A serine that normally carries the phosphopantetheine arm for growing fatty acids marks this site on the target, the acyl carrier protein of Buchnera aphidicola. Beside it lies a mostly helical surface of hydrophobic and acidic side chains.

Target sequence: MINIEEKIKKIISLQLDKKIETLNKSTKFVDDLKADSLDIIELFMSLEEEFNISIPDEEMEKIIDIQSATLYIYEKNKKKFNL

Starting minibinder, 83 residues: SRRKVKLRHAGIKVAAAILDAYGDALSTDEVVDIVIELVMDEIEDYAELVPGLTLEEAIEALRPVVRRFVIRYMNLKRRERNQ

The predicted pose of the binder on its target:
């Protein structure tokens, strides 16, 4: 099984210049990491590319932390990651 | 690739700057066209490094990425303003 959470943490670390060891599943993009509108959209575009999915705009508003991003990606691609 | 990610970053950074300065004054298509013009050197450099890729193909690959960013960025900015 691919570790979706770890891939998300790597993307966040690179884009927001945060140390990966400070990130956990409850870390909120806006409230904790202080991501602005550019950061949020670039993050989700990177997630779409990494995981080969499409995230509708209305879903982006619901994906506020690492855990919700992990779950969304898992549910969208669970057949792709089924070993 | 690193080169493709770098080109994408350049395009969306320029798009964000235009949108921050002009807001709704420019249409989505106008912003996209301006971004392409402003990053033409970066597109040319990318096309030279990818065997078989013409300049026209590189431009047309970047255009929908910038368009998607513009739409999402403006939607997010409008929602923030309404809160």
């Amino acid at each position: 099984m691919i570790n979706i959470e770890e891939k998300i943490k790597k993307i966040i670390s690179l884009q927001l210049d945060k140390k990966i060891e400070t990130l956990n599943k409850s870390t909120k993009f806006v409230d904790d990491l202080k991501a602005d509108s550019l950061d949020i959209i670039e993050l989700f575009m990177s997630l779409e590319e990494e995981f080969n999915i499409s995230i509708p705009d209305e879903e982006m508003e619901k994906i506020i932390d690492i855990q919700s991003a992990t779950l969304y990606i898992y549910e969208k691609n669970k057949k792709k990651f089924n070993l | 690739s690193r080169r493709k990610v770098k080109l994408r970053h350049a395009g969306i950074k320029v798009a964000a700057a235009i949108l921050d300065a002009y807001g709704d004054a420019l249409s989505t298509d106008e912003v996209v066209d301006i971004v392409i013009e402003l990053v033409m050197d970066e597109i040319e450099d990318y096309a030279e490094l990818v065997p078989g890729l013409t300049l026209e193909e590189a431009i047309e690959a970047l255009r929908p990425v910038v368009r998607r960013f513009v739409i999402r960025y403006m939607n997010l900015k409008r929602r923030e303003r309404n809160q």

The binder meets this surface with helices 1 and 3. All structures and binding outcomes here come from computation, and none has been measured. Mutations always refer to the binder. Each design is built on the running best, initially the starting sequence, and compared with it.

Problem: What does A16S, in helix 1, do?

Solution: Computed binding stays about the same. Binder A16 only grazes target L38, and serine rests against it more fully, but a small polar group probably gains little from a leucine.

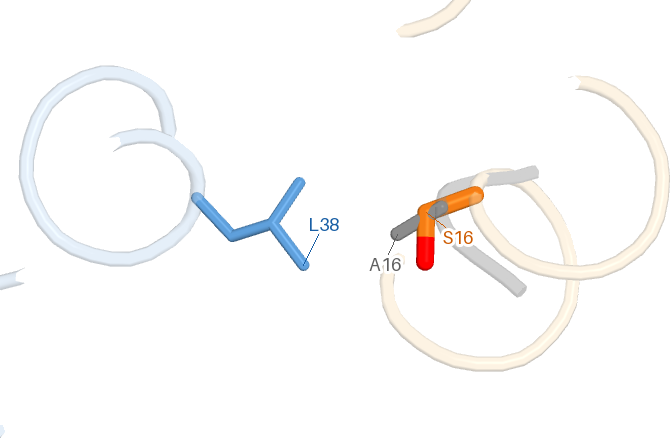
A16S beside target L38, with the old side chain gray, the new one orange and the target's residues blue. The close-ups each come from a single predicted structure, whose polar contacts are dashed; the description keeps to bonds found in a majority of the models.

Problem: How does the design with H9N, also in helix 1, fare?

Solution: Computed binding holds level. Asparagine, like histidine, lies against target E42 and hydrogen bonds to it, so the amide seems able to stand in for the ring.

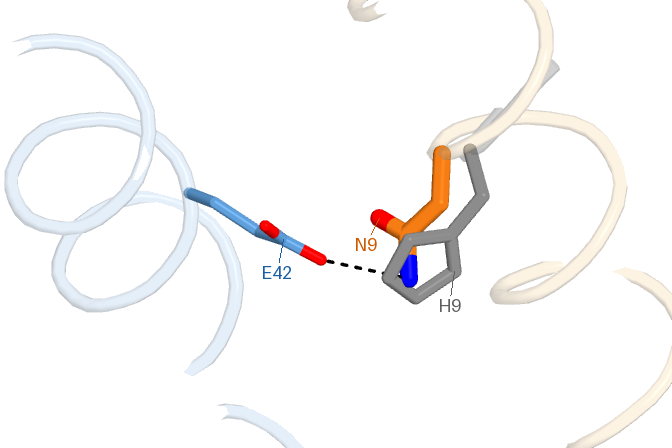
H9N beside target E42.

Problem: What follows from R72E, a charge reversal in helix 3?

Solution: Computed binding goes down. Binder R72 touches target I41 and M60, forms salt bridges with target E48 and D57, and hydrogen bonds to the backbone of target I55. The mutant cannot be placed reliably, so its contacts are unknown, though an acid would plausibly be repelled here.

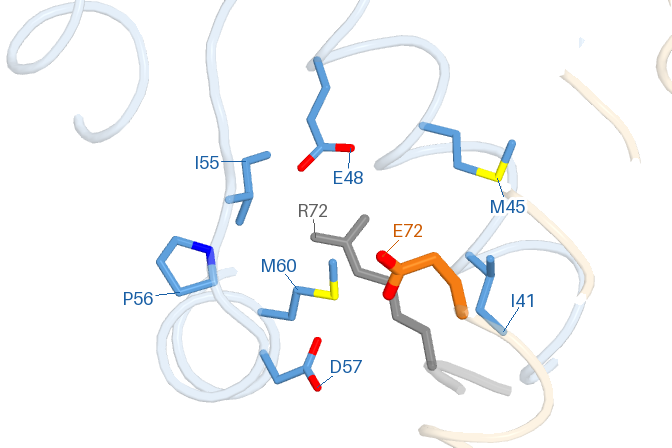
R72E among target I41, E48, I55, D57 and M60.

Problem: What about the neutral R72Q?

Solution: Computed binding again goes down, and the modelled arrangement is again uncertain. Glutamine is shorter than arginine and cannot form salt bridges, which suggests that losing the reach and positive charge is costly even without repulsion.

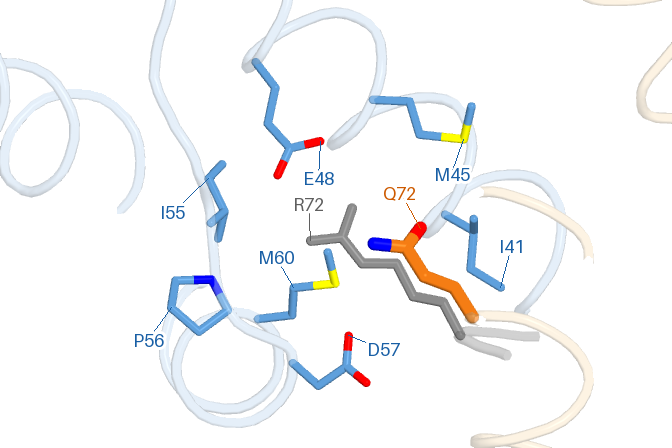
R72Q among target I41, E48, I55, D57 and M60.

Problem: What happens when N75G removes a side chain from helix 3?

Solution: Computed binding is essentially unchanged. The asparagine merely brushes target D57 and glycine makes no lasting contact, so there is apparently little to lose.

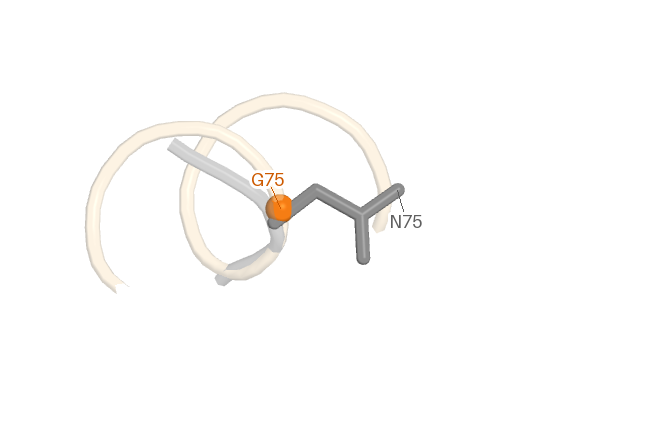
N75G, with the old binder laid onto the new pose and no target residue near enough to draw.

Problem: How does R8V, in helix 1, compare?

Solution: Computed binding stays about level, and the starting design remains the running best. Binder R8 hydrogen bonds to target S46 and pairs with target E49, whereas valine has no stable partner. The contacts do not explain why this loss is tolerated.

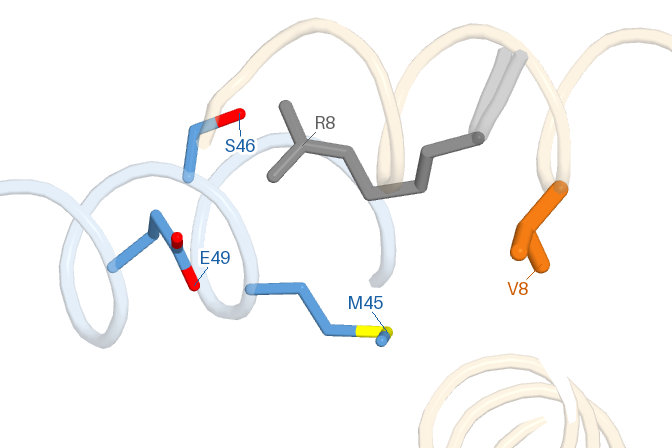
R8V near target M45, S46 and E49.

Problem: What does I12L, an exchange of isomers in helix 1, do?

Solution: Computed binding goes up sharply, and this design becomes the running best. Both side chains lie against target E42, so the contacts alone do not account for the gain. Leucine branches farther from the backbone and generally suits helices better, which may help helix 1 settle against the target.

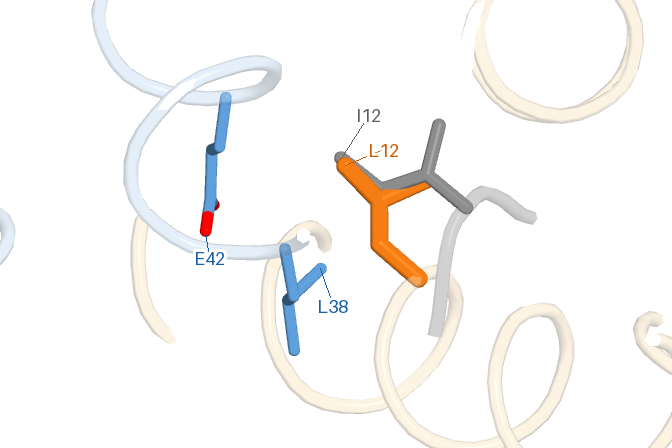
I12L beside target L38 and E42.

Problem: With L12 carried forward, what comes of R8T + R79Y?

Solution: Computed binding goes down steeply. In the running best, binder R8 hydrogen bonds to target Q15 and S46 and forms salt bridges with target E42 and E49. Binder R79, in helix 3, touches target E58 and pairs with target E61. Neither replacement holds a contact. Elsewhere, binder R68 leaves target M45, while binder K6 and E80 pick up target E49 and S37, respectively. Losing positive charge against an acidic surface is a likely cause, but neither mutation can be singled out.

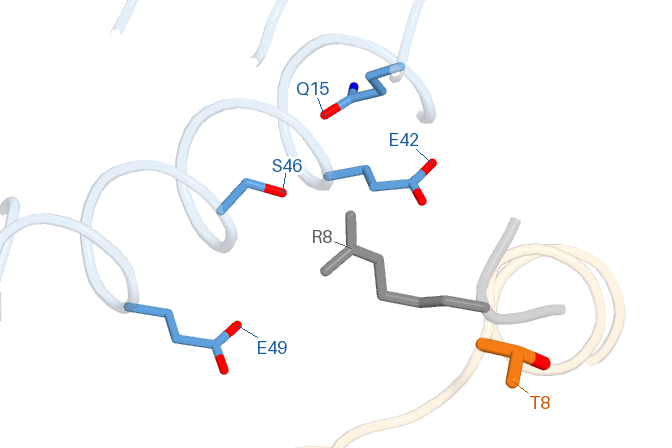
R8T near target Q15, E42, S46 and E49.

Problem: How does R72E behave now that L12 is present?

Solution: Computed binding goes down. Glutamate still touches target I41, but loses arginine's salt bridges to target E48 and D57 and its hydrogen bond to the target I55 backbone. It also sits near the like charge of target D57, consistent with repulsion.

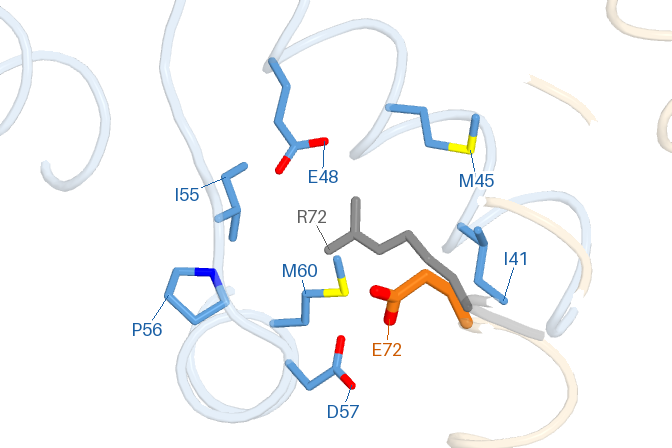
R72E among target I41, E48, I55 and D57.

Problem: What is the effect of H9R?

Solution: Computed binding hardly moves. Arginine stays against target E42 and trades histidine's hydrogen bond for salt bridges with target D39 and E42. The cost of ordering and desolvating a long, charged side chain may cancel that attraction.

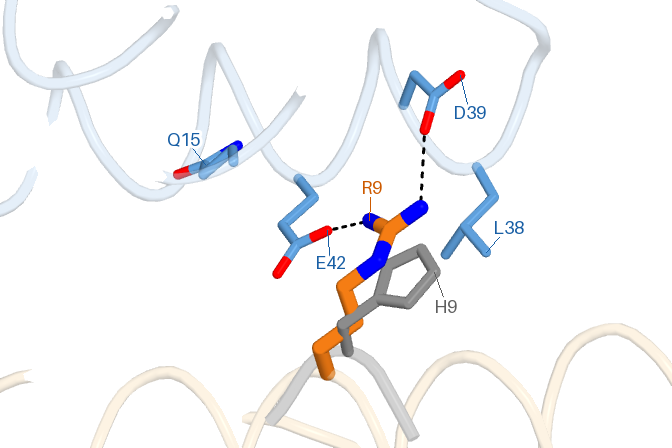
H9R near target Q15, L38, D39 and E42.

Problem: Where does R2M + R8I, both in helix 1, leave the design?

Solution: Computed binding goes down. Binder R2 touches target L14 and pairs with target D17, while methionine only skims target E49. Isoleucine keeps none of binder R8's polar contacts. Binder R3 comes to rest on target I11, S46 and E49, apparently without making up the difference. Either mutation, or both, could be responsible.

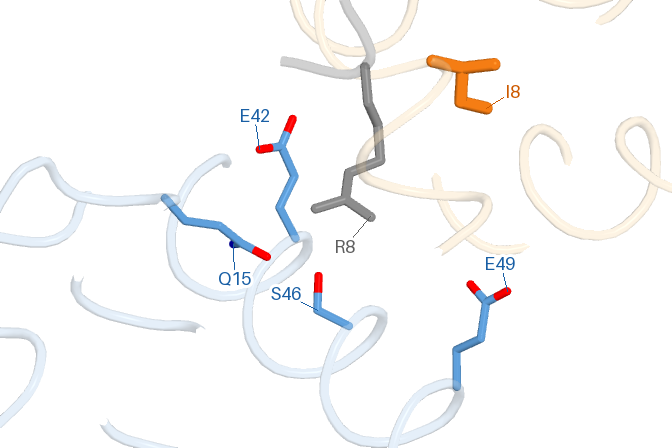
R8I near target Q15, E42, S46 and E49.

Problem: What does the charge-preserving R68K do in helix 3?

Solution: Computed binding goes up, and K68 joins L12 in the running best. Lysine, like arginine, lies against target M45 and forms a salt bridge with target E48. Its smaller tip may fit more easily, but the unchanged contacts leave the reason open.

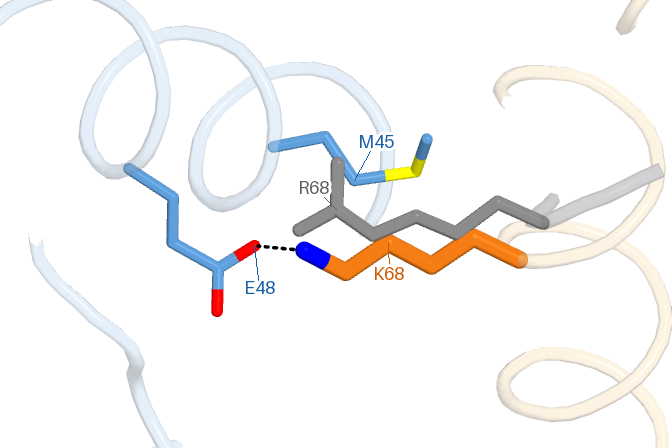
R68K beside target M45 and E48.

Problem: What does the same exchange do in helix 1, as R8K?

Solution: Computed binding goes down sharply. Lysine keeps neither the hydrogen bond to target S46 nor the salt bridge to target E49. Binder K4 also loses its pairing with target E49, although binder E80 gains a hydrogen bond to target S37. Charge alone seems insufficient in this design, perhaps because lysine lacks arginine's reach and broad hydrogen-bonding head.

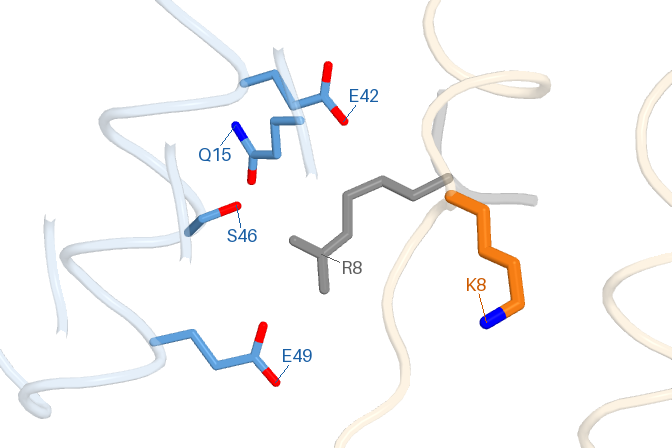
R8K near target Q15, E42, S46 and E49.

Problem: How does the polar, uncharged R8N fare?

Solution: Computed binding goes down by a wide margin. Asparagine, probably too short, loses arginine's links to target S46 and E49, and binder K4 again parts from target E49. New contacts from binder R72 to target M60 and from binder E80 to target S37 do not compensate.

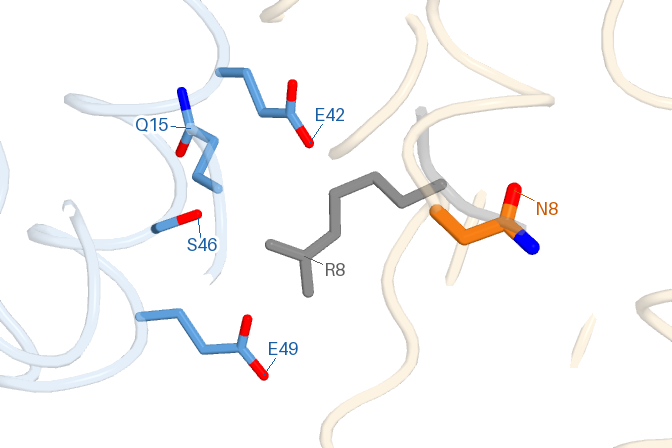
R8N near target Q15, E42, S46 and E49.

Problem: And the hydrophobic R8L?

Solution: Once more, computed binding goes far down. Leucine finds no steady partner, and the salt bridges from binder R8 and K4 to target E49 disappear. Binder R2 now reaches target I11 and E49, and binder V5 meets target E42, hinting at a shifted helix. Since R8V is tolerated in the starting design, the need for arginine appears to depend on the surrounding sequence.

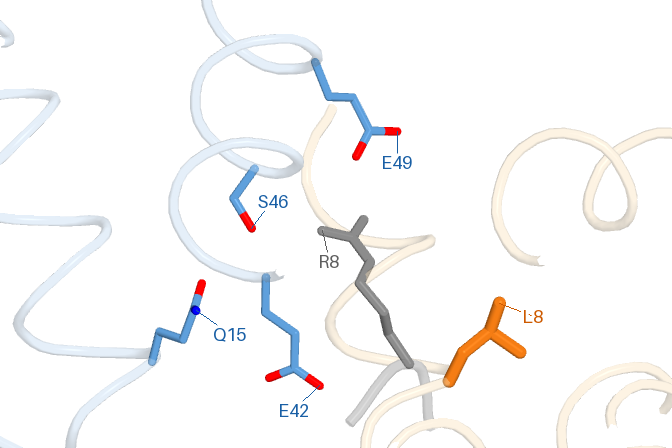
R8L near target Q15, E42, S46 and E49.

Problem: What happens when L12I restores the starting residue alongside K68?

Solution: Computed binding goes down. Isoleucine keeps the contact with target E42 and adds target L38, while binder E80 gains a hydrogen bond to target S37. These additions do not explain the drop, but the result agrees with I12L in suggesting that leucine's shape suits this position.

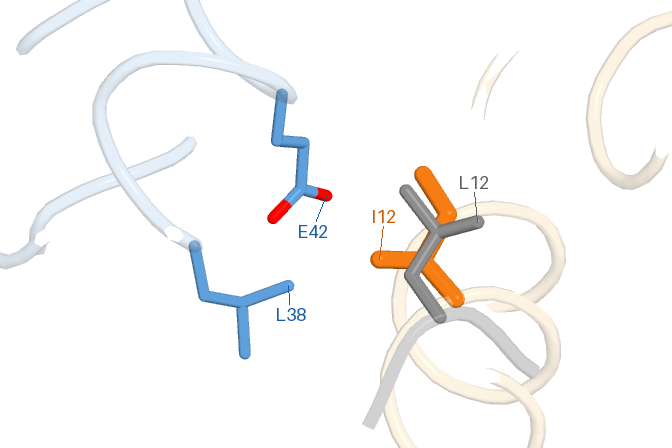
L12I beside target L38 and E42.

Problem: What results from K13E + V65W, in helices 1 and 3?

Solution: Computed binding goes up greatly, and both mutations enter the running best. Binder position 13 touches target L38 as either lysine or glutamate. Binder V65 scarcely reaches target M45, whereas tryptophan spreads over target M45 and E49. The gain comes despite binder K4 losing its salt bridge to target E49 and binder R8 its hydrogen bond to target S46. Covering methionine with a large ring is a plausible explanation, but neither mutation is tested alone, so the credit belongs to the pair.

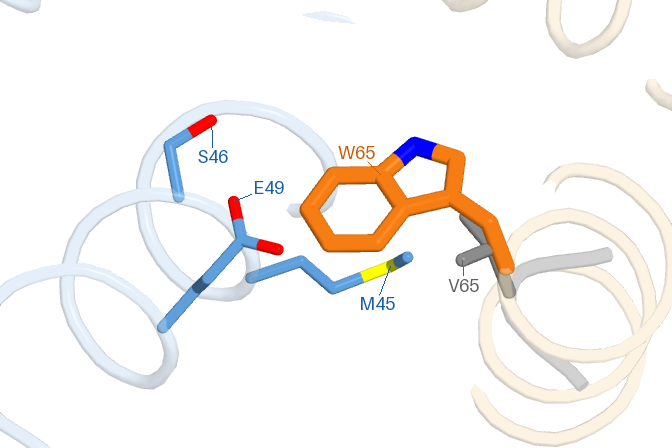
V65W beside target M45, S46 and E49.

Problem: With E13 and W65 in place, how does R8L + L12A compare?

Solution: Computed binding goes down heavily. Binder L8 touches target E49 but cannot replace arginine's salt bridge. Binder L12 lies against target L38 and E42, and alanine keeps only the latter. Binder K4 regains target E49 and binder A16 meets target L38, without rescuing the design. Lost charge pairing and lost bulk may both contribute.

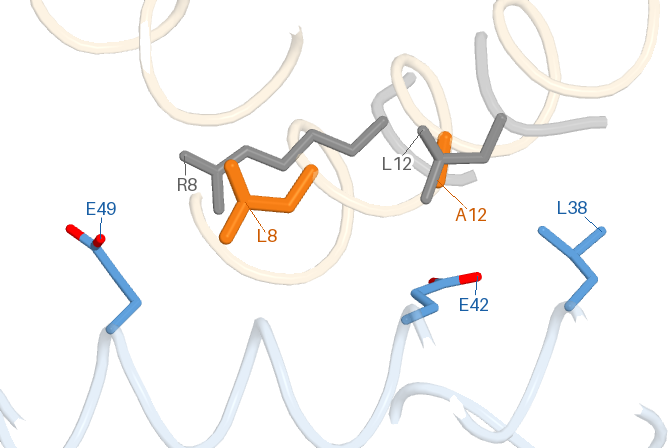
R8L + L12A near target L38, E42 and E49.

The best design overall carries I12L + K13E + V65W + R68K. Its computed binding is far above that of the start, and its interface is predicted with confidence.

Final sequence: SRRKVKLRHAGLEVAAAILDAYGDALSTDEVVDIVIELVMDEIEDYAELVPGLTLEEAIEALRPWVRKFVIRYMNLKRRERNQ

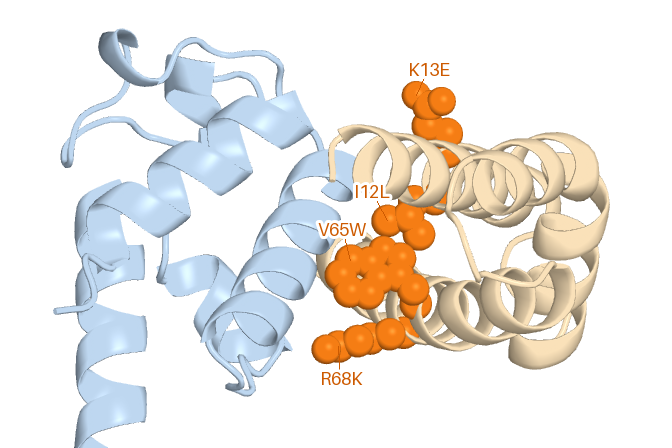
The whole final complex, with the target pale blue, the binder pale orange and the side chains that differ from the start as orange spheres.

The predictions favor a binder that covers the hydrophobic patch of target L38, I41 and M45 and offers positive charges to the surrounding acids. In helix 1, they prefer leucine to isoleucine at position 12, against target L38 and E42. Once that leucine is present, they favor arginine at position 8, paired with target E49. Binder position 9 is more permissive, with histidine, asparagine and arginine all engaging target E42.

In helix 3, the predictions favor arginine at position 72, reaching target E48, D57 and the I55 backbone, and lysine at position 68, beside target M45 and E48. Binder W65, over target M45, is favored together with binder E13. Binder F69 and Y73 cover the hydrophobic patch and binder R79 pairs with target E61, though none of these is varied alone.

The changes to avoid for predicted binding are an acid or a neutral amide at binder position 72, a return to isoleucine at 12, and replacement of R8 in a design containing L12, even by lysine.